Biochemist: How does a binder grip a surface crowded with carboxylates, with only small hydrophobic patches between them? That is the problem at this site on 6-carboxy-5,6,7,8-tetrahydropterin synthase from Vampirovibrio.

The target is: MIKTDIMFEVMVEKHFASAHHLLNYKGKCENPHGHNYVVQVWAKGETLDKANIAYDFSNLKDALKVVVDDLDHCDLNEHRDFKGESPSAEFIARYIYQQIKPDVPGLFKTVVYETPTQCAVYYE

The starting minibinder is: NQKEEDEQHLKRLKRRLELRIEFIEKKIRKIKKNGEGKDSQNFILLKAFLKSLIRDFKEYKKLEKKLGTDDKEMTKKTKKAIKKAKKVISQ

Here is the predicted structure of the unmutated complex.
């Protein structure tokens, strides 16, 4: 119930840009419309190691990079895992969480900003 | 077009494999350099990354079979990383 160790939370963030293409029946692509997302992922550490580190930021950054590189400069409507789904901030936040969680057992929260002032949060 | 979608997915999977291999090798180097035991964060994360690599590798090979391709260099590199990680974990 009450732990004797201090609980720490750490966060890293990355950006990605999505593109949307509209293709009309005349075979022309309309100009893509980009959204710049900011993604934060949060992990818990319960203790400090010899270097006073609770959770190595590079580990969290590495895990996030795997997912972000997959989404960056991608038309999310055409991404296999988004097919048939509206790519809302909520859906993106849950998706990123689910993709990263197997790599980061301490992950507890993902935050996706669709604009600088509007975000969705997914946690379990 | 289904073939085009599958080819794009294969490119993404290949990129995922490359990143996971890089991160696994980095973790192995840190574990060995620091003499880290099975309770360390790097060791715990190595296990997690290995599970993900194996899962993605299976999907990658399944898609290669569907498309009729065989990137032997990528396959060899991935199998080597899996073997090395399993050896570290079992010690």
């Amino acid at each position: 119930m009450i732990k004797t160790d201090i609980m720490f939370e750490v966060m890293v963030e990355k950006h990605f840009a999505s593109a949307h293409h509209l293709l009309n029946y005349k075979g022309k692509c309309e100009n893509p419309h980009g959204h710049n997302y900011v993604v934060q992922v949060w992990a818990k550490g319960e203790t400090l190691d010899k270097a006073n580190i609770a959770y190595d930021f590079s580990n969290l950054k590495d895990a996030l990079k795997v997912v972000v590189d997959d989404l960056d400069h991608c038309d999310l409507n055409e991404h296999r895992d988004f097919k048939g789904e509206s790519p809302s901030a909520e859906f993106i936040a849950r998706y990123i969480y689910q993709q990263i969680k197997p790599d980061v057992p301490g992950l507890f929260k993902t935050v996706v900003y669709e604009t600088p002032t509007q975000c969705a949060v997914y946690y379990e | 077009n289904q073939k085009e979608e599958d080819e794009q997915h294969l490119k993404r999977l290949k990129r995922r494999l490359e990143l996971r291999i890089e991160f696994i090798e980095k973790k192995i180097r840190k574990i060995k350099k620091n003499g880290e035991g099975k309770d360390s964060q790097n060791f715990i994360l190595l296990k997690a990354f290995l599970k993900s690599l194996i899962r993605d590798f299976k999907e990658y090979k399944k898609l290669e079979k569907k498309l009729g391709t065989d990137d032997k260099e990528m396959t060899k590199k991935t199998k080597k990383a899996i073997k090395k990680a399993k050896k570290v974990i079992s010690q």

Structural biologist: Every structure and outcome here is computed, not measured.

Biochemist: Round 1 is R16K/R20Y, in the binder's first helix. R16 touches target V66 and hydrogen-bonds to Q99, while R20 pairs with target D103.

Structural biologist: It comes out about level in the prediction, so the start remains the parent. K16 rests against target D70; Y20 touches target V66 and hydrogen-bonds to D103, perhaps offsetting the lost salt bridge.

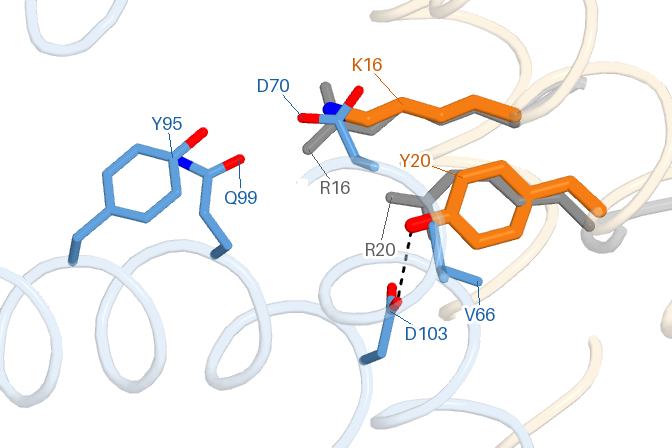
R16K/R20Y near target V66, D70, Q99 and D103, with old side chains gray, new ones orange and target residues blue. These views use one predicted model apiece and draw its polar contacts as dashes; the text follows the consensus of the predictions, so the two can differ.

Biochemist: Round 2 is R12D/Q41Y. R12 pairs with target D70 and touches H79. Q41, in the second helix, touches target Y55 and hydrogen-bonds to N59 and the D56 backbone.

Structural biologist: That is computed to be strongly unfavorable, with no reliable placement of the binder. Aspartate may repel target D70, but the bulky tyrosine could also contribute.

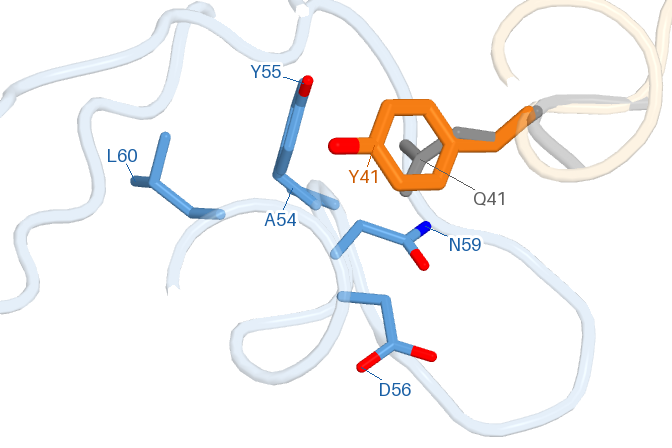
Q41Y overlaid on the parent's pose, near target Y55, D56 and N59.

Biochemist: Round 3, R20D/Q41H, changes that glutamine and the arginine paired with target D103.

Structural biologist: It falls far behind in the prediction, and docking is uncertain. Acid facing acid is a plausible cause, though histidine might also disrupt the glutamine's hydrogen bonds.

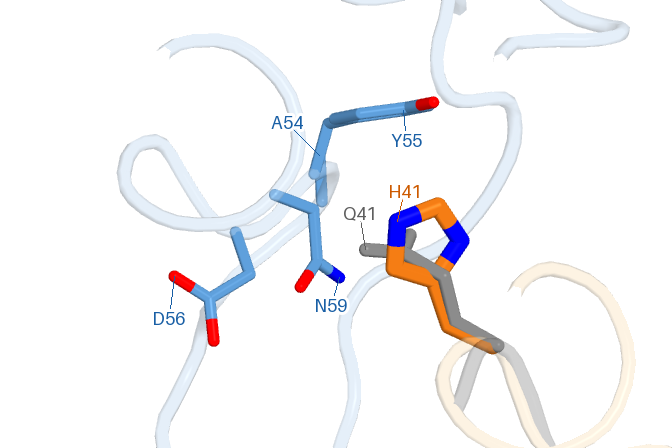
Q41H overlaid on the parent's pose, near target Y55, D56 and N59.

Biochemist: Round 4 is R20E/F23E. Besides that arginine, it replaces a ring lying across target D62, K65 and V66.

Structural biologist: The pair is computed to be very unfavorable, yielding no trustworthy complex. Adding acids beside target carboxylates while removing a hydrophobic ring is probably costly.

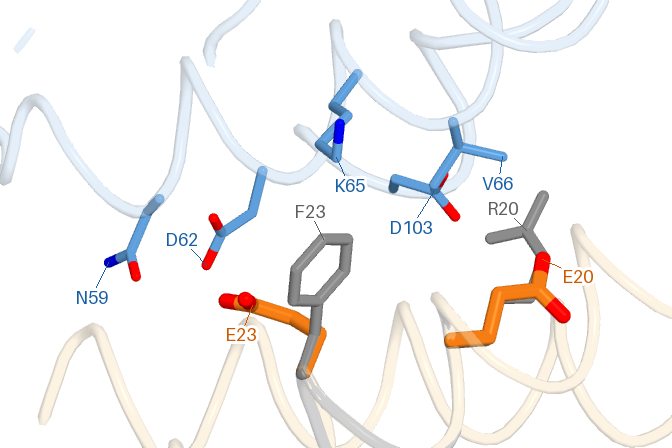
R20E/F23E overlaid on the parent's pose, near target D62, K65, V66 and D103.

Biochemist: What about round 5, E59K/M74I? Binder E59 pairs with target R80; M74, in the third helix, has no stable target contact.

Structural biologist: The prediction is essentially unchanged, and the parent stays. Neither new residue engages the target, suggesting that this salt bridge is dispensable.

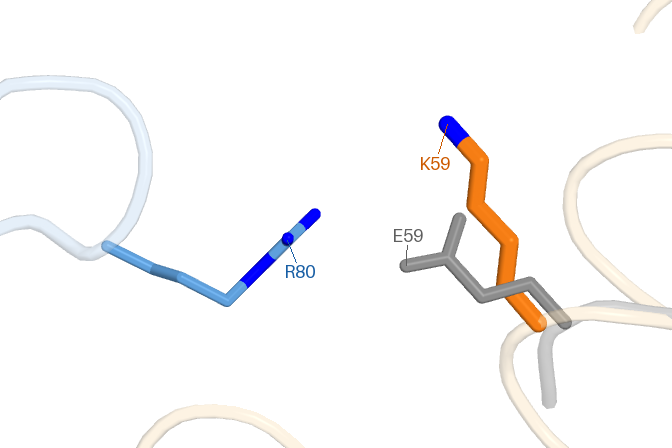
E59K with target R80.

Biochemist: Round 6, F49L/E59A, changes the same glutamate and a second-helix ring touching target D103.

Structural biologist: It comes out behind in the prediction. Neither replacement holds a contact. Since E59 seemed dispensable, I suspect the missing ring, though it isn't isolated.

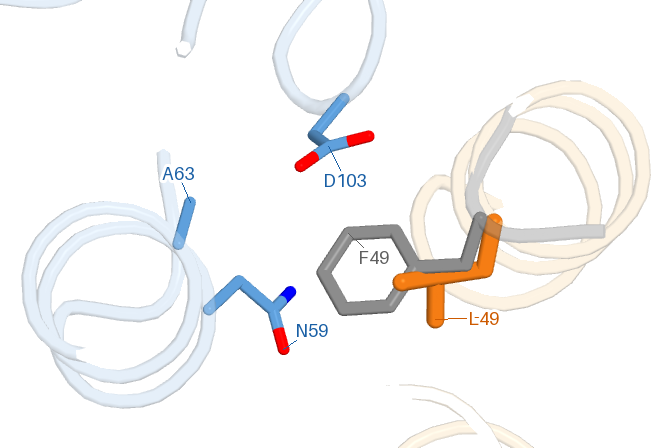
F49L near target N59, A63 and D103.

Biochemist: Round 7 is R20Y/K27Y. R20 has its bridge to target D103, and K27 hydrogen-bonds to target N59.

Structural biologist: This is computed to be favorable and becomes the parent. Y20 touches target V66 and hydrogen-bonds to D103; Y27 touches target N59 and hydrogen-bonds to D62, which binder F49 now also reaches. Tyrosine's combination of ring and hydroxyl may suit this mixed surface, but the credit belongs to the pair.

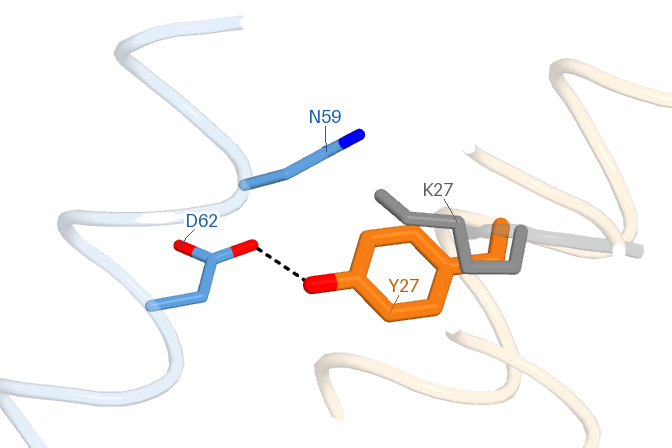
K27Y with target N59 and D62.

Biochemist: In round 8, K26F/Y27R replaces that new Y27 and a lysine salt-bridged to target D62.

Structural biologist: The prediction puts it far behind. R27 pairs with target D62 and hydrogen-bonds to N59, but F26 finds no lasting partner. Binder N42 loses target N59, and F49 loses target D62. Apparently the new bridge cannot cover those losses.

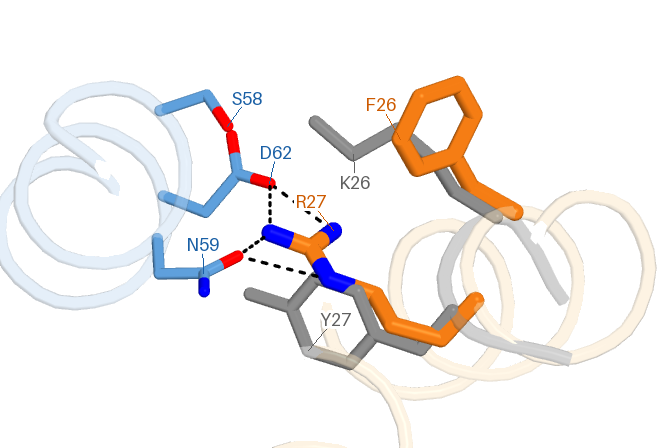
K26F/Y27R near target S58, N59 and D62.

Biochemist: Round 9 is E5D/H9Y. E5, in the binder's opening loop, grazes target K83, and H9 hydrogen-bonds to target R80.

Structural biologist: It comes out ahead in the prediction, and both mutations carry forward. Y9 lies against target R80, which also bonds to the D5 backbone. Binder E4 gains hydrogen bonds to the target backbone at E78 and R80, and R12 gains one to target H79. The loop may simply sit better.

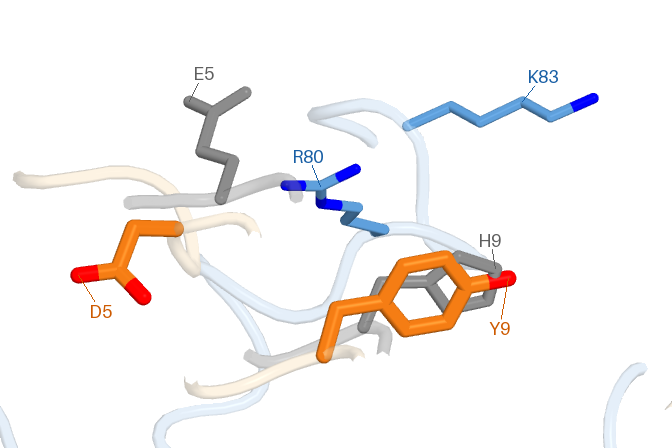
E5D/H9Y near target R80 and K83.

Biochemist: Round 10 is R12N/Q41A. R12 holds target D70 and H79, while Q41 meets target Y55, D56 and N59.

Structural biologist: That is computed to be sharply unfavorable. N12 manages a hydrogen bond to target D70, A41 loses contact, and binder E4 gives up its new bonds. Both ends of the interface probably loosen.

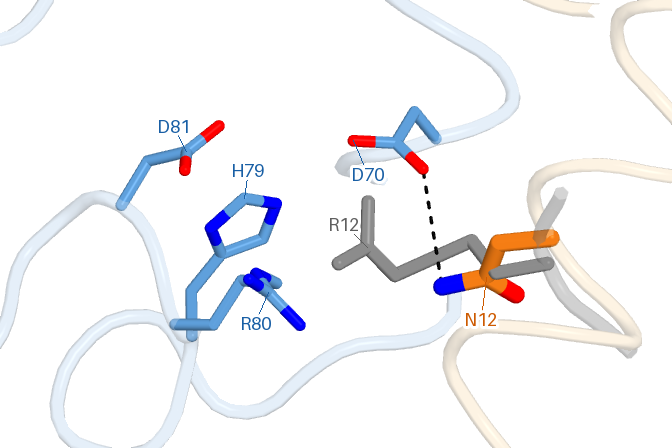
R12N near target D70, H79 and R80.

Biochemist: Round 11 is Y20E alone, replacing the ring against target V66 and D103.

Structural biologist: It lands far behind in the prediction, without a dependable binding arrangement. Repulsion from target D103 would fit, as every variant with an acid here fares badly.

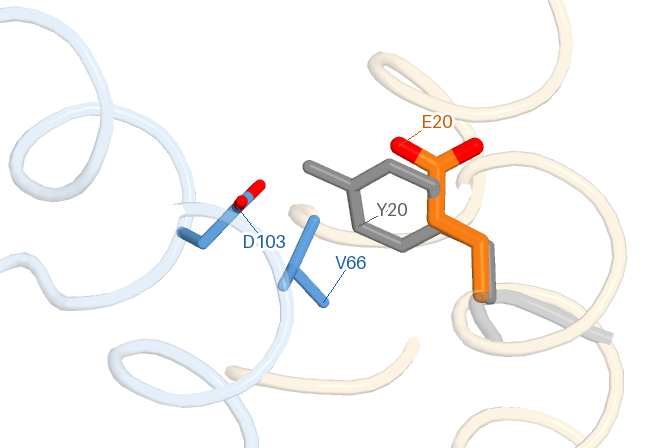
Y20E with target V66 and D103.

Biochemist: And round 12, R16N? In this parent, R16 touches target V66 and pairs with D70.

Structural biologist: This mutation is computed to be highly unfavorable, leaving the binder's position unresolved. Asparagine probably lacks the reach and charge that arginine and lysine share.

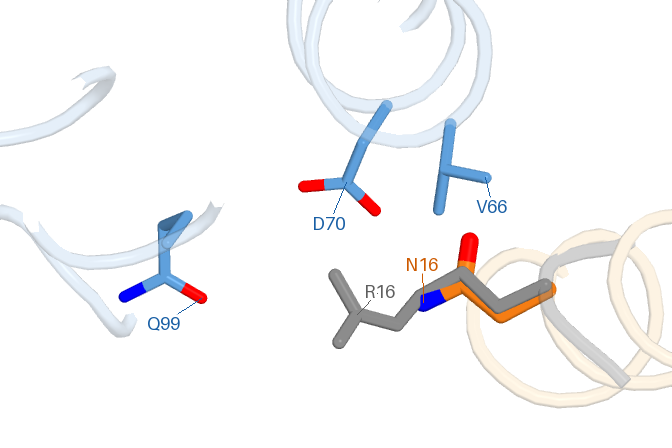
R16N near target V66, D70 and Q99.

Biochemist: Round 13 is D6T/K26L. D6 pairs with target R80; K26 pairs with target D62 and hydrogen-bonds to S58.

Structural biologist: It comes out far behind in the prediction. Both replacements merely brush the former salt-bridge partners, and binder Y20 loses target D103. Either missing charge could be responsible.

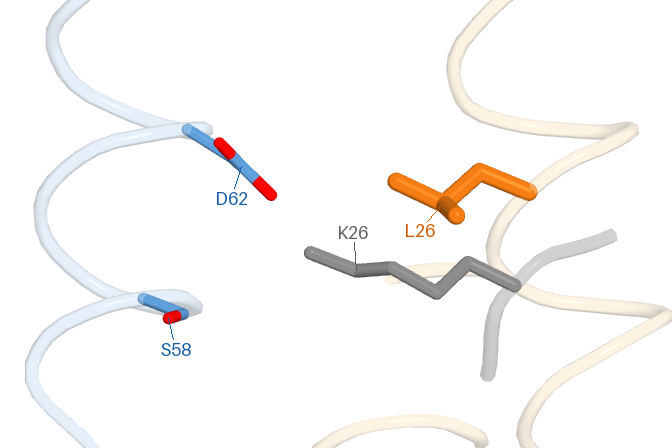
K26L with target S58 and D62.

Biochemist: Round 14, Y20R/Y27K, reverts the tyrosines that hydrogen-bond to target D103 and D62.

Structural biologist: The prediction is roughly a tie, so the parent keeps its tyrosines. R20 pairs with target D103 again, and K27 bonds to target N59. With the changes at 5 and 9 present, either pair seems adequate.

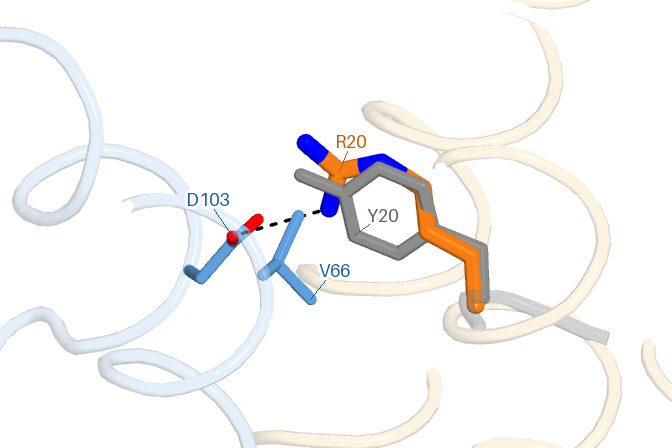
Y20R with target V66 and D103.

Biochemist: Round 15 is R15Q/F49L. R15 forms a salt bridge with target D69, and F49 covers target D62, A63 and D103.

Structural biologist: Together they are computed to be strongly unfavorable. Q15 disengages, L49 only skims target D103, and binder Y20 loses that aspartate. Both variants containing F49L suffer, suggesting the ring matters, though the lost bridge may too.

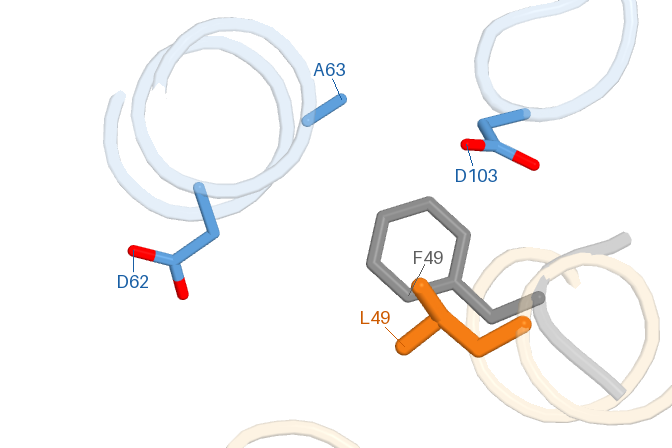
F49L near target D62, A63 and D103.

Biochemist: Round 16 is L45F. This second-helix leucine rests on target N59.

Structural biologist: It comes out ahead in the prediction and is kept. F45 retains target N59 and reaches Y55, V104 and P105. The added hydrophobic contact probably outweighs binder Q41's lost hydrogen bond to target N59.

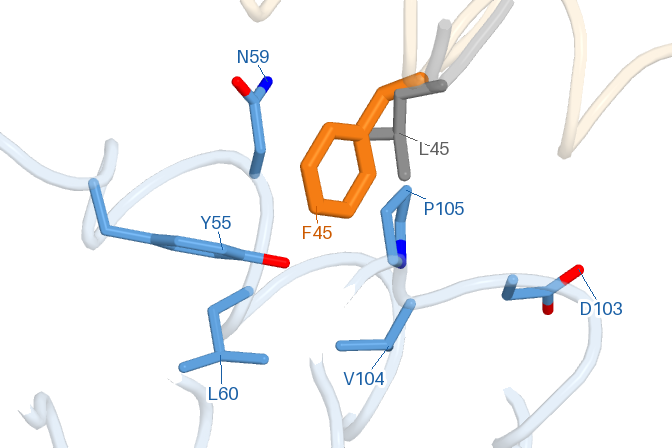
L45F near target Y55, N59, V104 and P105.

Biochemist: Which design is best overall?

Structural biologist: E5D/H9Y/R20Y/K27Y/L45F, which comes out far ahead of the start in the prediction, with a confidently modelled interface.

Its sequence is: NQKEDDEQYLKRLKRRLELYIEFIEKYIRKIKKNGEGKDSQNFIFLKAFLKSLIRDFKEYKKLEKKLGTDDKEMTKKTKKAIKKAKKVISQ

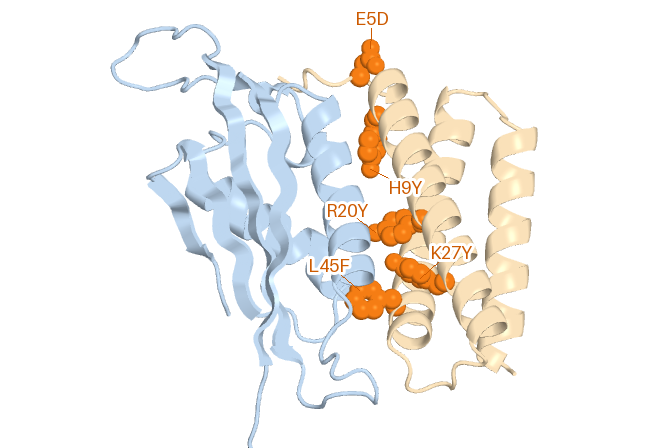
The final complex, with the target pale blue, the binder pale orange and mutated side chains as orange spheres.

Biochemist: So what does this target want from a binder?

Structural biologist: The predictions favor long, positive side chains at binder positions 12, 15, 16 and 26, facing target D70, D69 and D62, although only position 16 is tested alone. They favor phenylalanine at 45 against target Y55, V104 and P105 and, less certainly, rings at 23 and 49. Binder positions 20 and 27 accept either the tyrosines or the original basic pair. At the ends of the interface, the favored designs keep Q41 against the target backbone and D5, D6 and Y9 around target R80.

The predictions argue against an acid at binder position 20 or a short, neutral residue at 16, and probably against acids at 12 and 23 or hydrophobic replacements for K26.